Student: Here is the target, a cytochrome c from Sulfurospirillum: MKRFQITMILASLSLVYSLNAAEEIEKINAVVMLNMENGLANIQKGFLYNNMKLVQDGIEQVEKENSTYDNRNAIKAFLPEGKKQMENLAFISSKRIDNAAKEMKYYLSVQQPRKAFSAFSDIVNACTDCHTLVRGW

And here is the starting design, a 70-residue minibinder: MSKQEREDRVFERRRAKRHELDRMYGTAAYLQRQVRAHPPGDPRRNSAQRQFDATSAELEQANRELMAIN

Predicted starting complex, target first:
């Protein structure tokens, strides 16, 4: 009797703990995506108003938030349950973002903002490509 | 070749590779929809899954190539 009751209590606690962890992961991902959006908006605003400091700030914000996706385990944790097989493709999108941000910083440092803007377009495309897979577009 | 000419070539090679990656993501998304459109055990589902796996491997290779363009 007591061993059965303890086993059921422990199983229930494990289930509640797992559900709370999943909710926290979703909240973290939502905050990261919101901050990423803000970084992207600053990059675009910076280009539109010829404010290269704002472009740099936006790049750094994108890089900071994208570091949440530095490894496949982090990516897998954020993917919907039915989409776990997309882990490698989502990871590639994250690496494209980092690479394009590096290119943007280089092209700004050599005073080639048109090429920096092209690399910014690749950041946006990488976001869209991952969202296409995850959302089924 | 001048420094600017080399940099322009690198820029265009990276841009072309990125478009290739974008097309492969579209293919992968289509194949995933085909997997979901058929029940487990259907040969059409199995075929779409194999093609998705192959496309994913091609994407991984294309990304390595992109990161190596210098």

Where do they meet?

Tutor: On a mostly helical face of the target, which includes hydrophobic M86, L89, I92 and L133, charged R96, E103, D122 and D129, and aromatic Y106 and Y107. The binder's first helix runs along this face, while its second lies by target L89 and I92. None of these binders has been made or assayed, so structures and outcomes alike are computed.

Student: With the starting design as the incumbent, would E7Y help or hurt the interaction?

Tutor: It is predicted to hurt badly. Binder E7, in the first helix, lies against target Y106 and hydrogen-bonds to it. Tyrosine keeps the contact without the bond, and distant binder R36 loses its bond to the backbone of target G82. Those losses may contribute, though they hardly explain so large a drop.

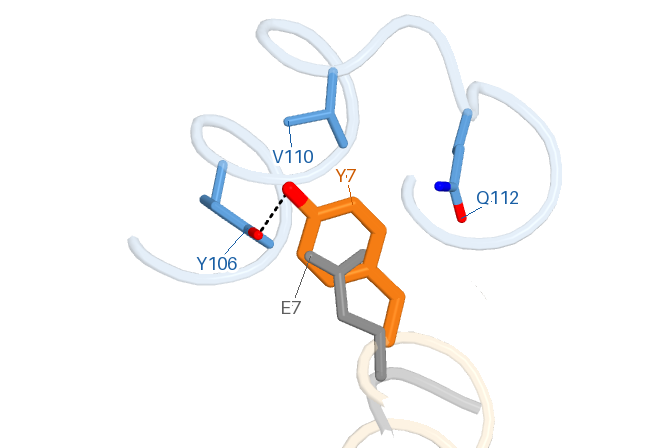
E7Y near target Y106, V110 and Q112, with the old side chain gray, the new one orange and target residues blue. Dashes in these pictures mark polar contacts in a single prediction; some don't hold up in repeat predictions, and the text doesn't count them.

Student: How would you tag the D22H mutant: better, worse or tie?

Tutor: Better, by prediction, and it becomes the incumbent. Binder D22, in the first helix, forms a salt bridge with target R96 but sits close to target D122 and D129. Histidine gives up the bridge, rests against target N125 and hydrogen-bonds to D129. Relief from repulsion between acids probably outweighs the lost bridge.

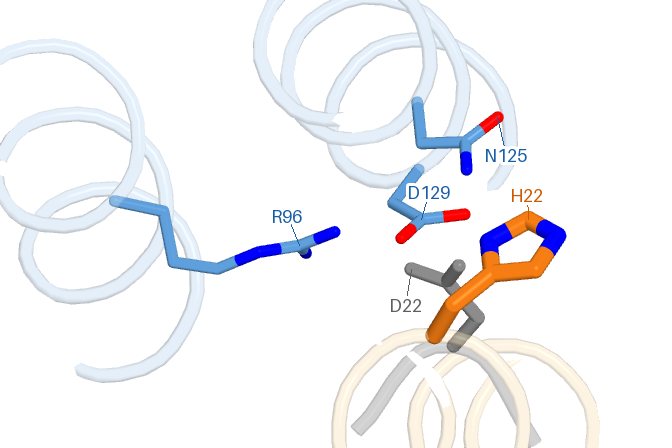
D22H among target R96, N125 and D129.

Student: Can the R14Q mutant out-bind the incumbent?

Tutor: Yes, it is expected to, and it is carried forward. This first-helix position trades a salt bridge with target E103 for simple contact there and a hydrogen bond to target Y107. Binder R18 also gains contacts with target S118 and A119, and binder S56 bonds to target N88. The smaller, neutral side chain may let the surrounding interface settle.

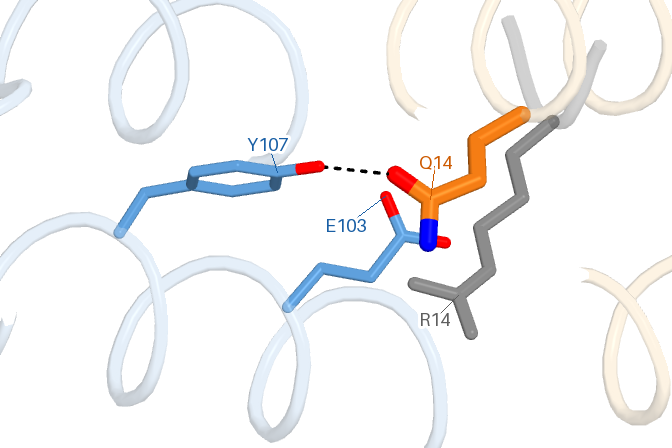
R14Q beside target E103 and Y107.

Student: Does R36E compromise recognition of the target?

Tutor: No, predicted recognition is unaffected, and the incumbent stays. Binder R36 sits near the like charge of target K83 and bonds to the backbone of target G136, both in loops. Glutamate makes a salt bridge with K83 but loses the backbone bond, so the effects may cancel.

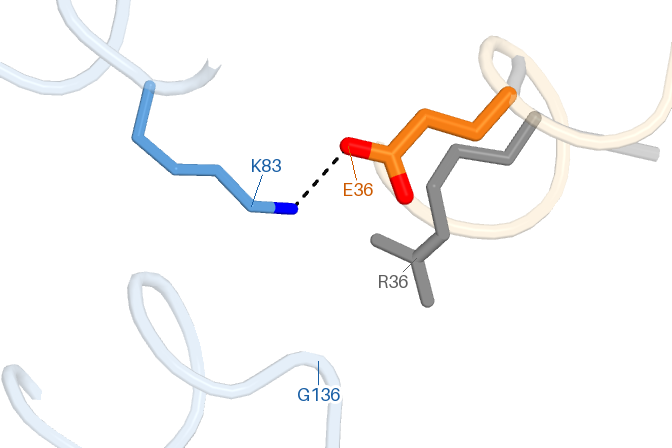
R36E with target K83 and G136.

Student: Would D8T/F11H help or hurt?

Tutor: It helps in the model, and both substitutions join the incumbent. Binder position 8 exchanges a salt bridge with target K115 for packing and a hydrogen bond with target Y106. The ring at position 11 leaves target Y107, K115 and S118 for E103 and Y106. Binder Q4 and E7 gain contacts with that same tyrosine, although Q14 loses target E103 and Y107. Gathering around target Y106 plausibly helps, but neither substitution can take the credit alone.

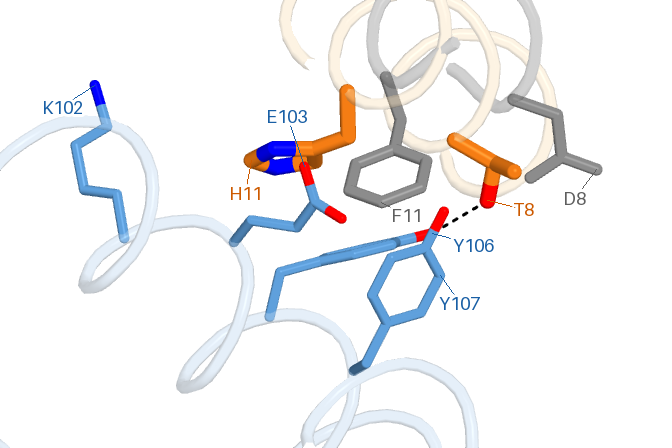
D8T/F11H near target K102, E103, Y106 and Y107, with the old binder laid onto the new pose.

Student: Is H22Q better, worse or a tie?

Tutor: A computed tie, so H22 stays. Glutamine still touches target N125 but lacks the hydrogen bond to target D129. This suggests that the earlier gain at this position comes mainly from removing the negative charge.

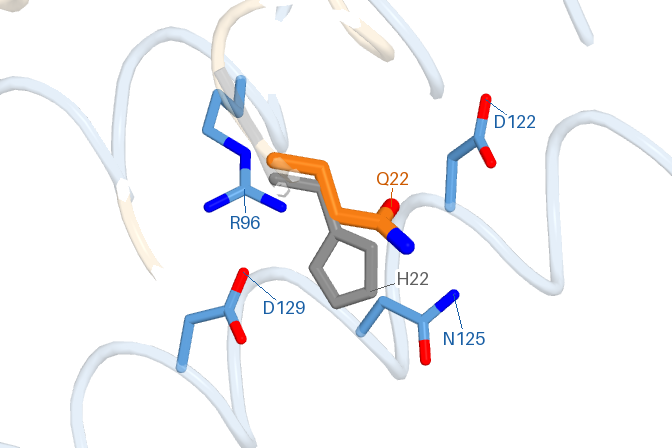
H22Q among target R96, D122, N125 and D129.

Student: Can Q4V bind more tightly than the incumbent?

Tutor: No, it is predicted to tie and is not kept. Near the binder's N-terminus, valine loses glutamine's contact with target V110. The hydrogen bond to target Y106 survives, as it comes from the binder's backbone.

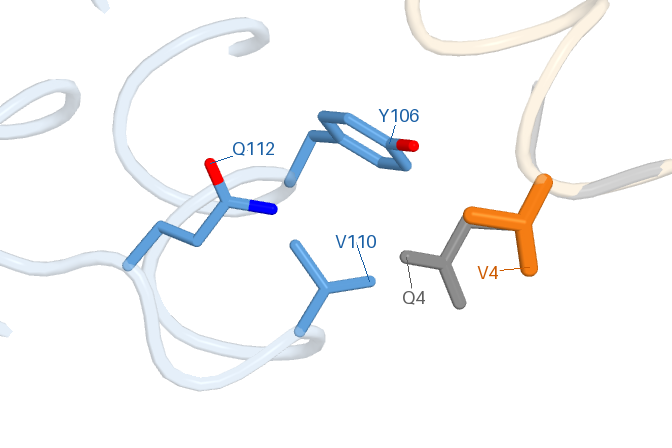
Q4V near target Y106, V110 and Q112.

Student: Does N63F compromise recognition?

Tutor: Yes, modelled recognition suffers. Binder N63, in the second helix, touches target I92, and phenylalanine also reaches target K95, R96 and N99. However, binder Q14 loses its hold on N99, and binder T8 its packing against target Y106. The ring may displace contacts more useful than those it adds.

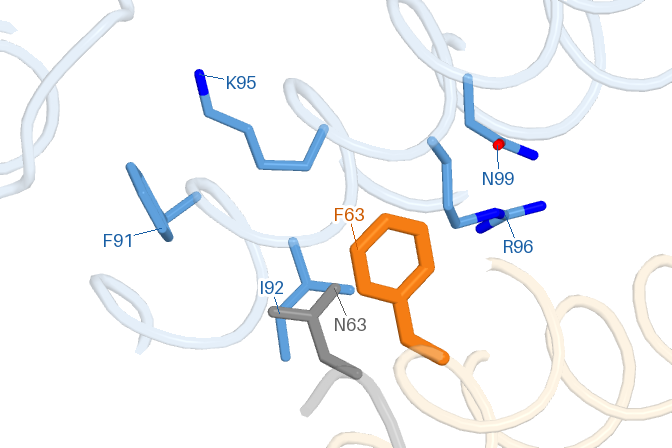
N63F with target F91, I92, K95, R96 and N99.

Student: Would L21D/R33I help or hurt the interaction?

Tutor: Hurt, according to the prediction. Aspartate lies against target R96, as leucine does, without forming a salt bridge. Isoleucine only grazes target W137, losing arginine's hydrogen bond to that backbone. Either first-helix substitution could be responsible.

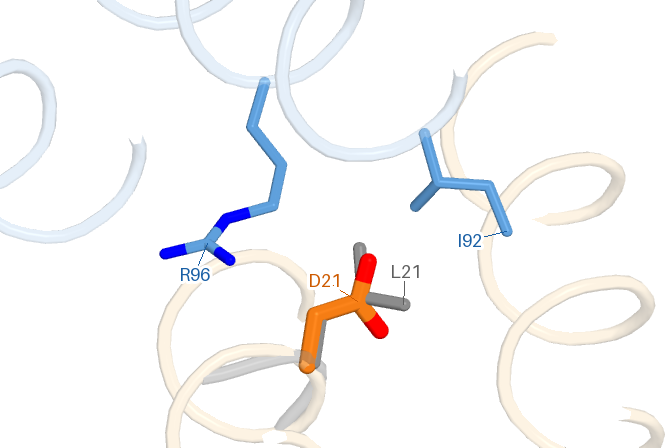
L21D beside target I92 and R96.

Student: Which tag fits R15V/L66I: better, worse or tie?

Tutor: Worse, by a large computed margin. Binder R15 only brushes target E103, S118 and D122, and valine brushes just S118. In the second helix, isoleucine loosens the contact L66 has with target N99. The pose shifts, and binder Q4 and T8 lose their bonds to target Y106. Both new side chains are beta-branched, which helices tend to disfavor, but their effects cannot be separated here.

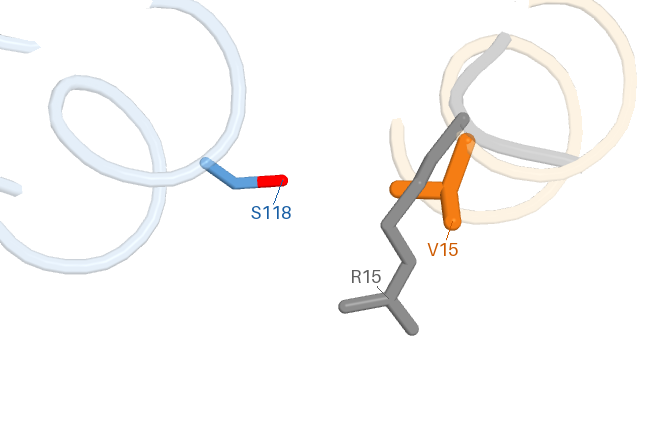
R15V near target S118, with the old binder laid onto the new pose.

Student: Can the F52S/L59R mutant out-bind the incumbent?

Tutor: No, it is expected to fall far short. In the second helix, F52 rests on target M86, whereas serine finds no lasting partner. Arginine keeps leucine's contact with target L89 but brings a charge to a hydrophobic surface. Poorer nonpolar cover is a likely cause, though each substitution's share is unknown.

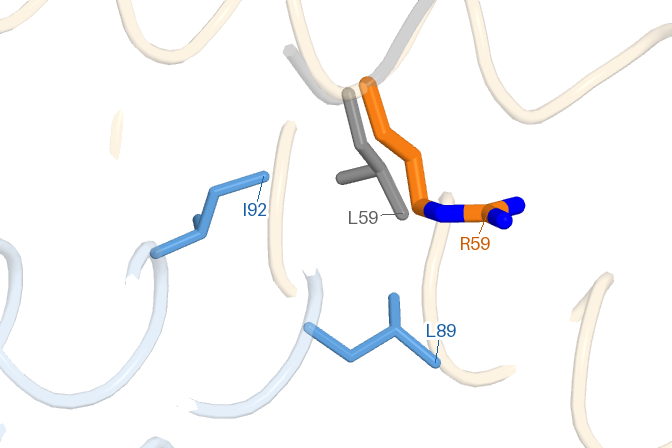
L59R beside target L89 and I92.

Student: Is recognition compromised by E60Y?

Tutor: No, it is essentially unchanged in the model, and E60 stays. This second-helix glutamate hydrogen-bonds to target N88, while tyrosine merely skims target R72 and I92. The bond appears dispensable.

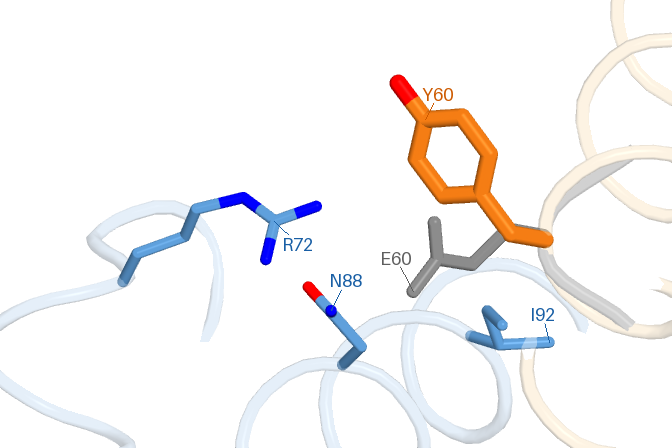
E60Y with target R72, N88 and I92.

Student: Would L59F help or hurt?

Tutor: It is predicted to hurt. Phenylalanine keeps leucine's contact with target L89 and adds I92, but binder Y25 loses its own contact with I92, and binder Q14 its bond to target N99. The larger ring may crowd a patch that leucine already fits.

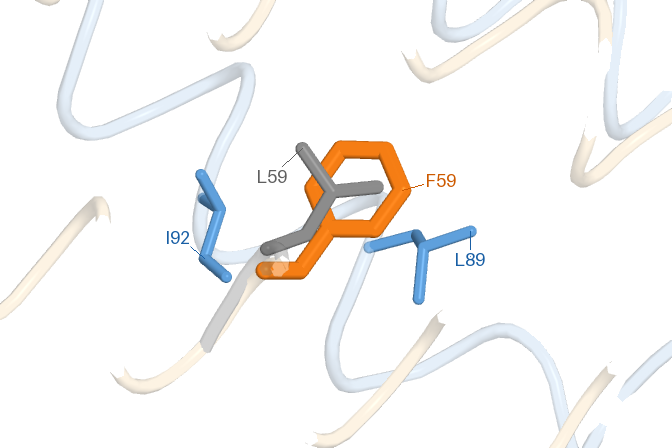
L59F beside target L89 and I92.

Student: Better, worse or tie for Y25F?

Tutor: A predicted tie, so Y25 remains. Without the hydroxyl, this first-helix residue loses its hydrogen bonds to target S93 and the backbone of L89. The ring still nestles among target L89, I92, R96, D129 and L133, so its packing probably matters more than those bonds.

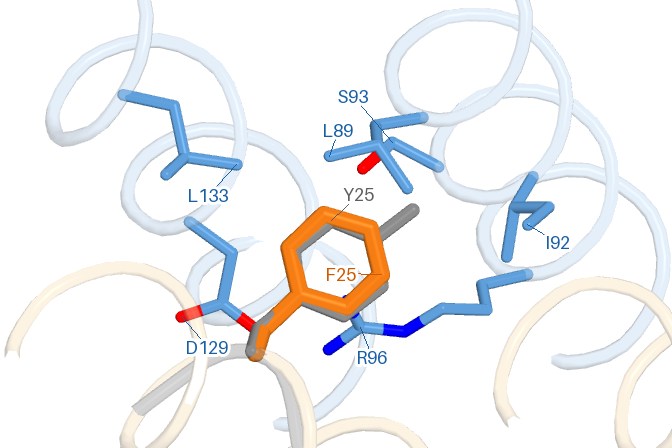
Y25F among target L89, I92, S93, R96, D129 and L133.

Student: Can E7K out-bind the incumbent?

Tutor: No, it ties in the model and is not adopted. In the incumbent, binder E7 leans on target Y106 without a hydrogen bond, and lysine does the same. The sign of the charge seems unimportant here.

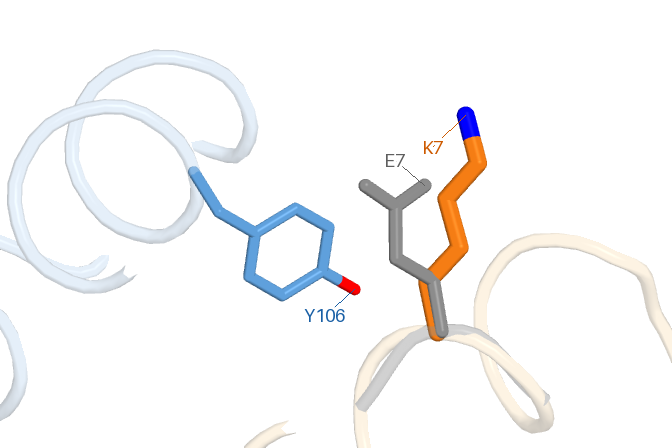
E7K next to target Y106.

Student: Does E7R/H19G compromise recognition?

Tutor: No, computed recognition is about the same, and the incumbent stands. Arginine also preserves the contact with target Y106. Glycine removes the hydrogen bond from binder H19 to target D122, while binder R15 picks up contacts with target E103, K115 and S118, which may compensate.

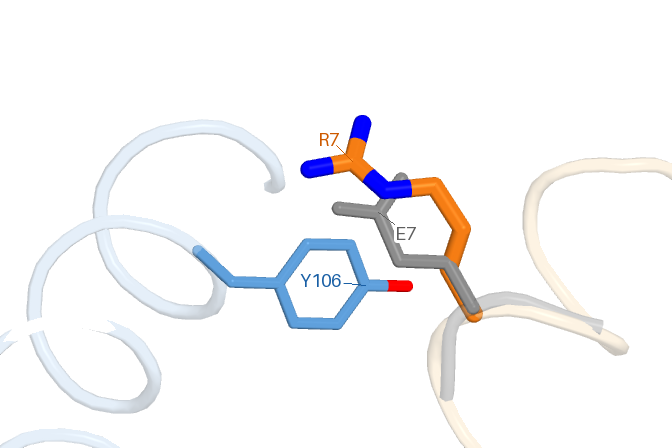
E7R next to target Y106.

Student: Would H11Y help or hurt the interaction?

Tutor: It is expected to hurt. Histidine lies against target E103 and Y106, whereas tyrosine moves to target Y107, K115 and S118, as the starting phenylalanine does. Despite a new bond to S118, the pose shifts and binder Q4 and E7 lose target Y106. A larger ring here seems to draw the helix away from that tyrosine.

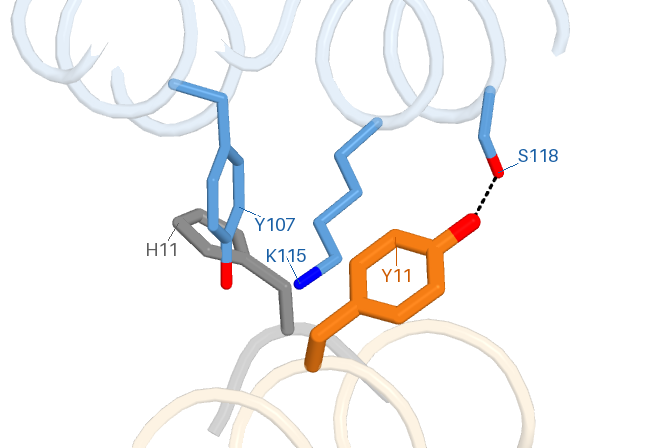
H11Y near target Y107, K115 and S118, with the old binder laid onto the new pose.

Student: How would you tag F52Y: better, worse or tie?

Tutor: A tie in the predictions, so F52 stays. Phenylalanine sits against target M86, while tyrosine makes only glancing contact with target M86, L89 and L133. Either aromatic side chain appears acceptable.

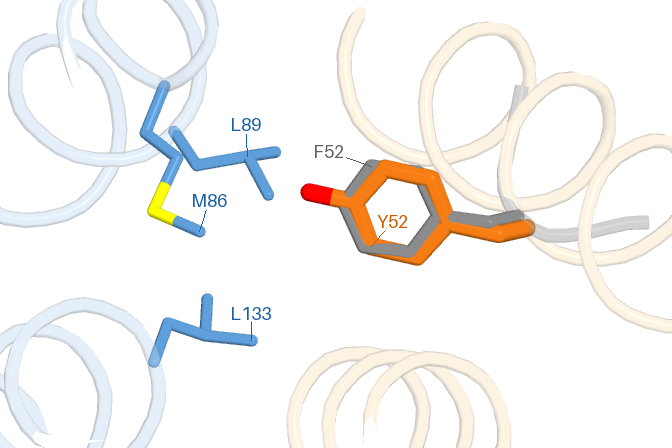
F52Y with target M86, L89 and L133.

Student: Which design comes out best overall?

Tutor: The one carrying D8T/F11H/R14Q/D22H, which is predicted to bind far better than the start and has a confidently modelled interface. Its sequence is: MSKQERETRVHERQRAKRHELHRMYGTAAYLQRQVRAHPPGDPRRNSAQRQFDATSAELEQANRELMAIN

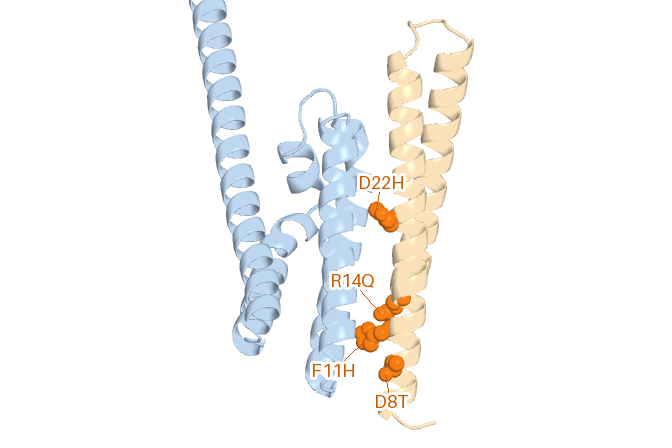
The whole final complex, with the target pale blue, the binder pale orange and the side chains that differ from the start as orange spheres.

Student: So what does this target want from a binder?

Tutor: The predictions favor a first helix that gathers around target Y106, with threonine at binder position 8 and histidine at 11, followed by glutamine at 14 near target N99. Binder R18 forms salt bridges with target E103 and D122, though no mutant probes it. Position 22 does better with histidine or glutamine than with an acid beside target D122 and D129. On the target's hydrophobic patch, the favored binder residues are tyrosine or phenylalanine at 25 and 52, and leucine at 59. Positions 4, 36 and 60 accept the substitutions tried, and 7 accepts either charge.

The predictions disfavor tyrosine at 11, phenylalanine at 59 or 63 and, at least in the starting design, tyrosine at 7. They also disfavor L21D/R33I, R15V/L66I and F52S/L59R, each judged only as a pair. Avoid adding bulk just to touch more of the target, since in these models it can cost contacts elsewhere along the interface.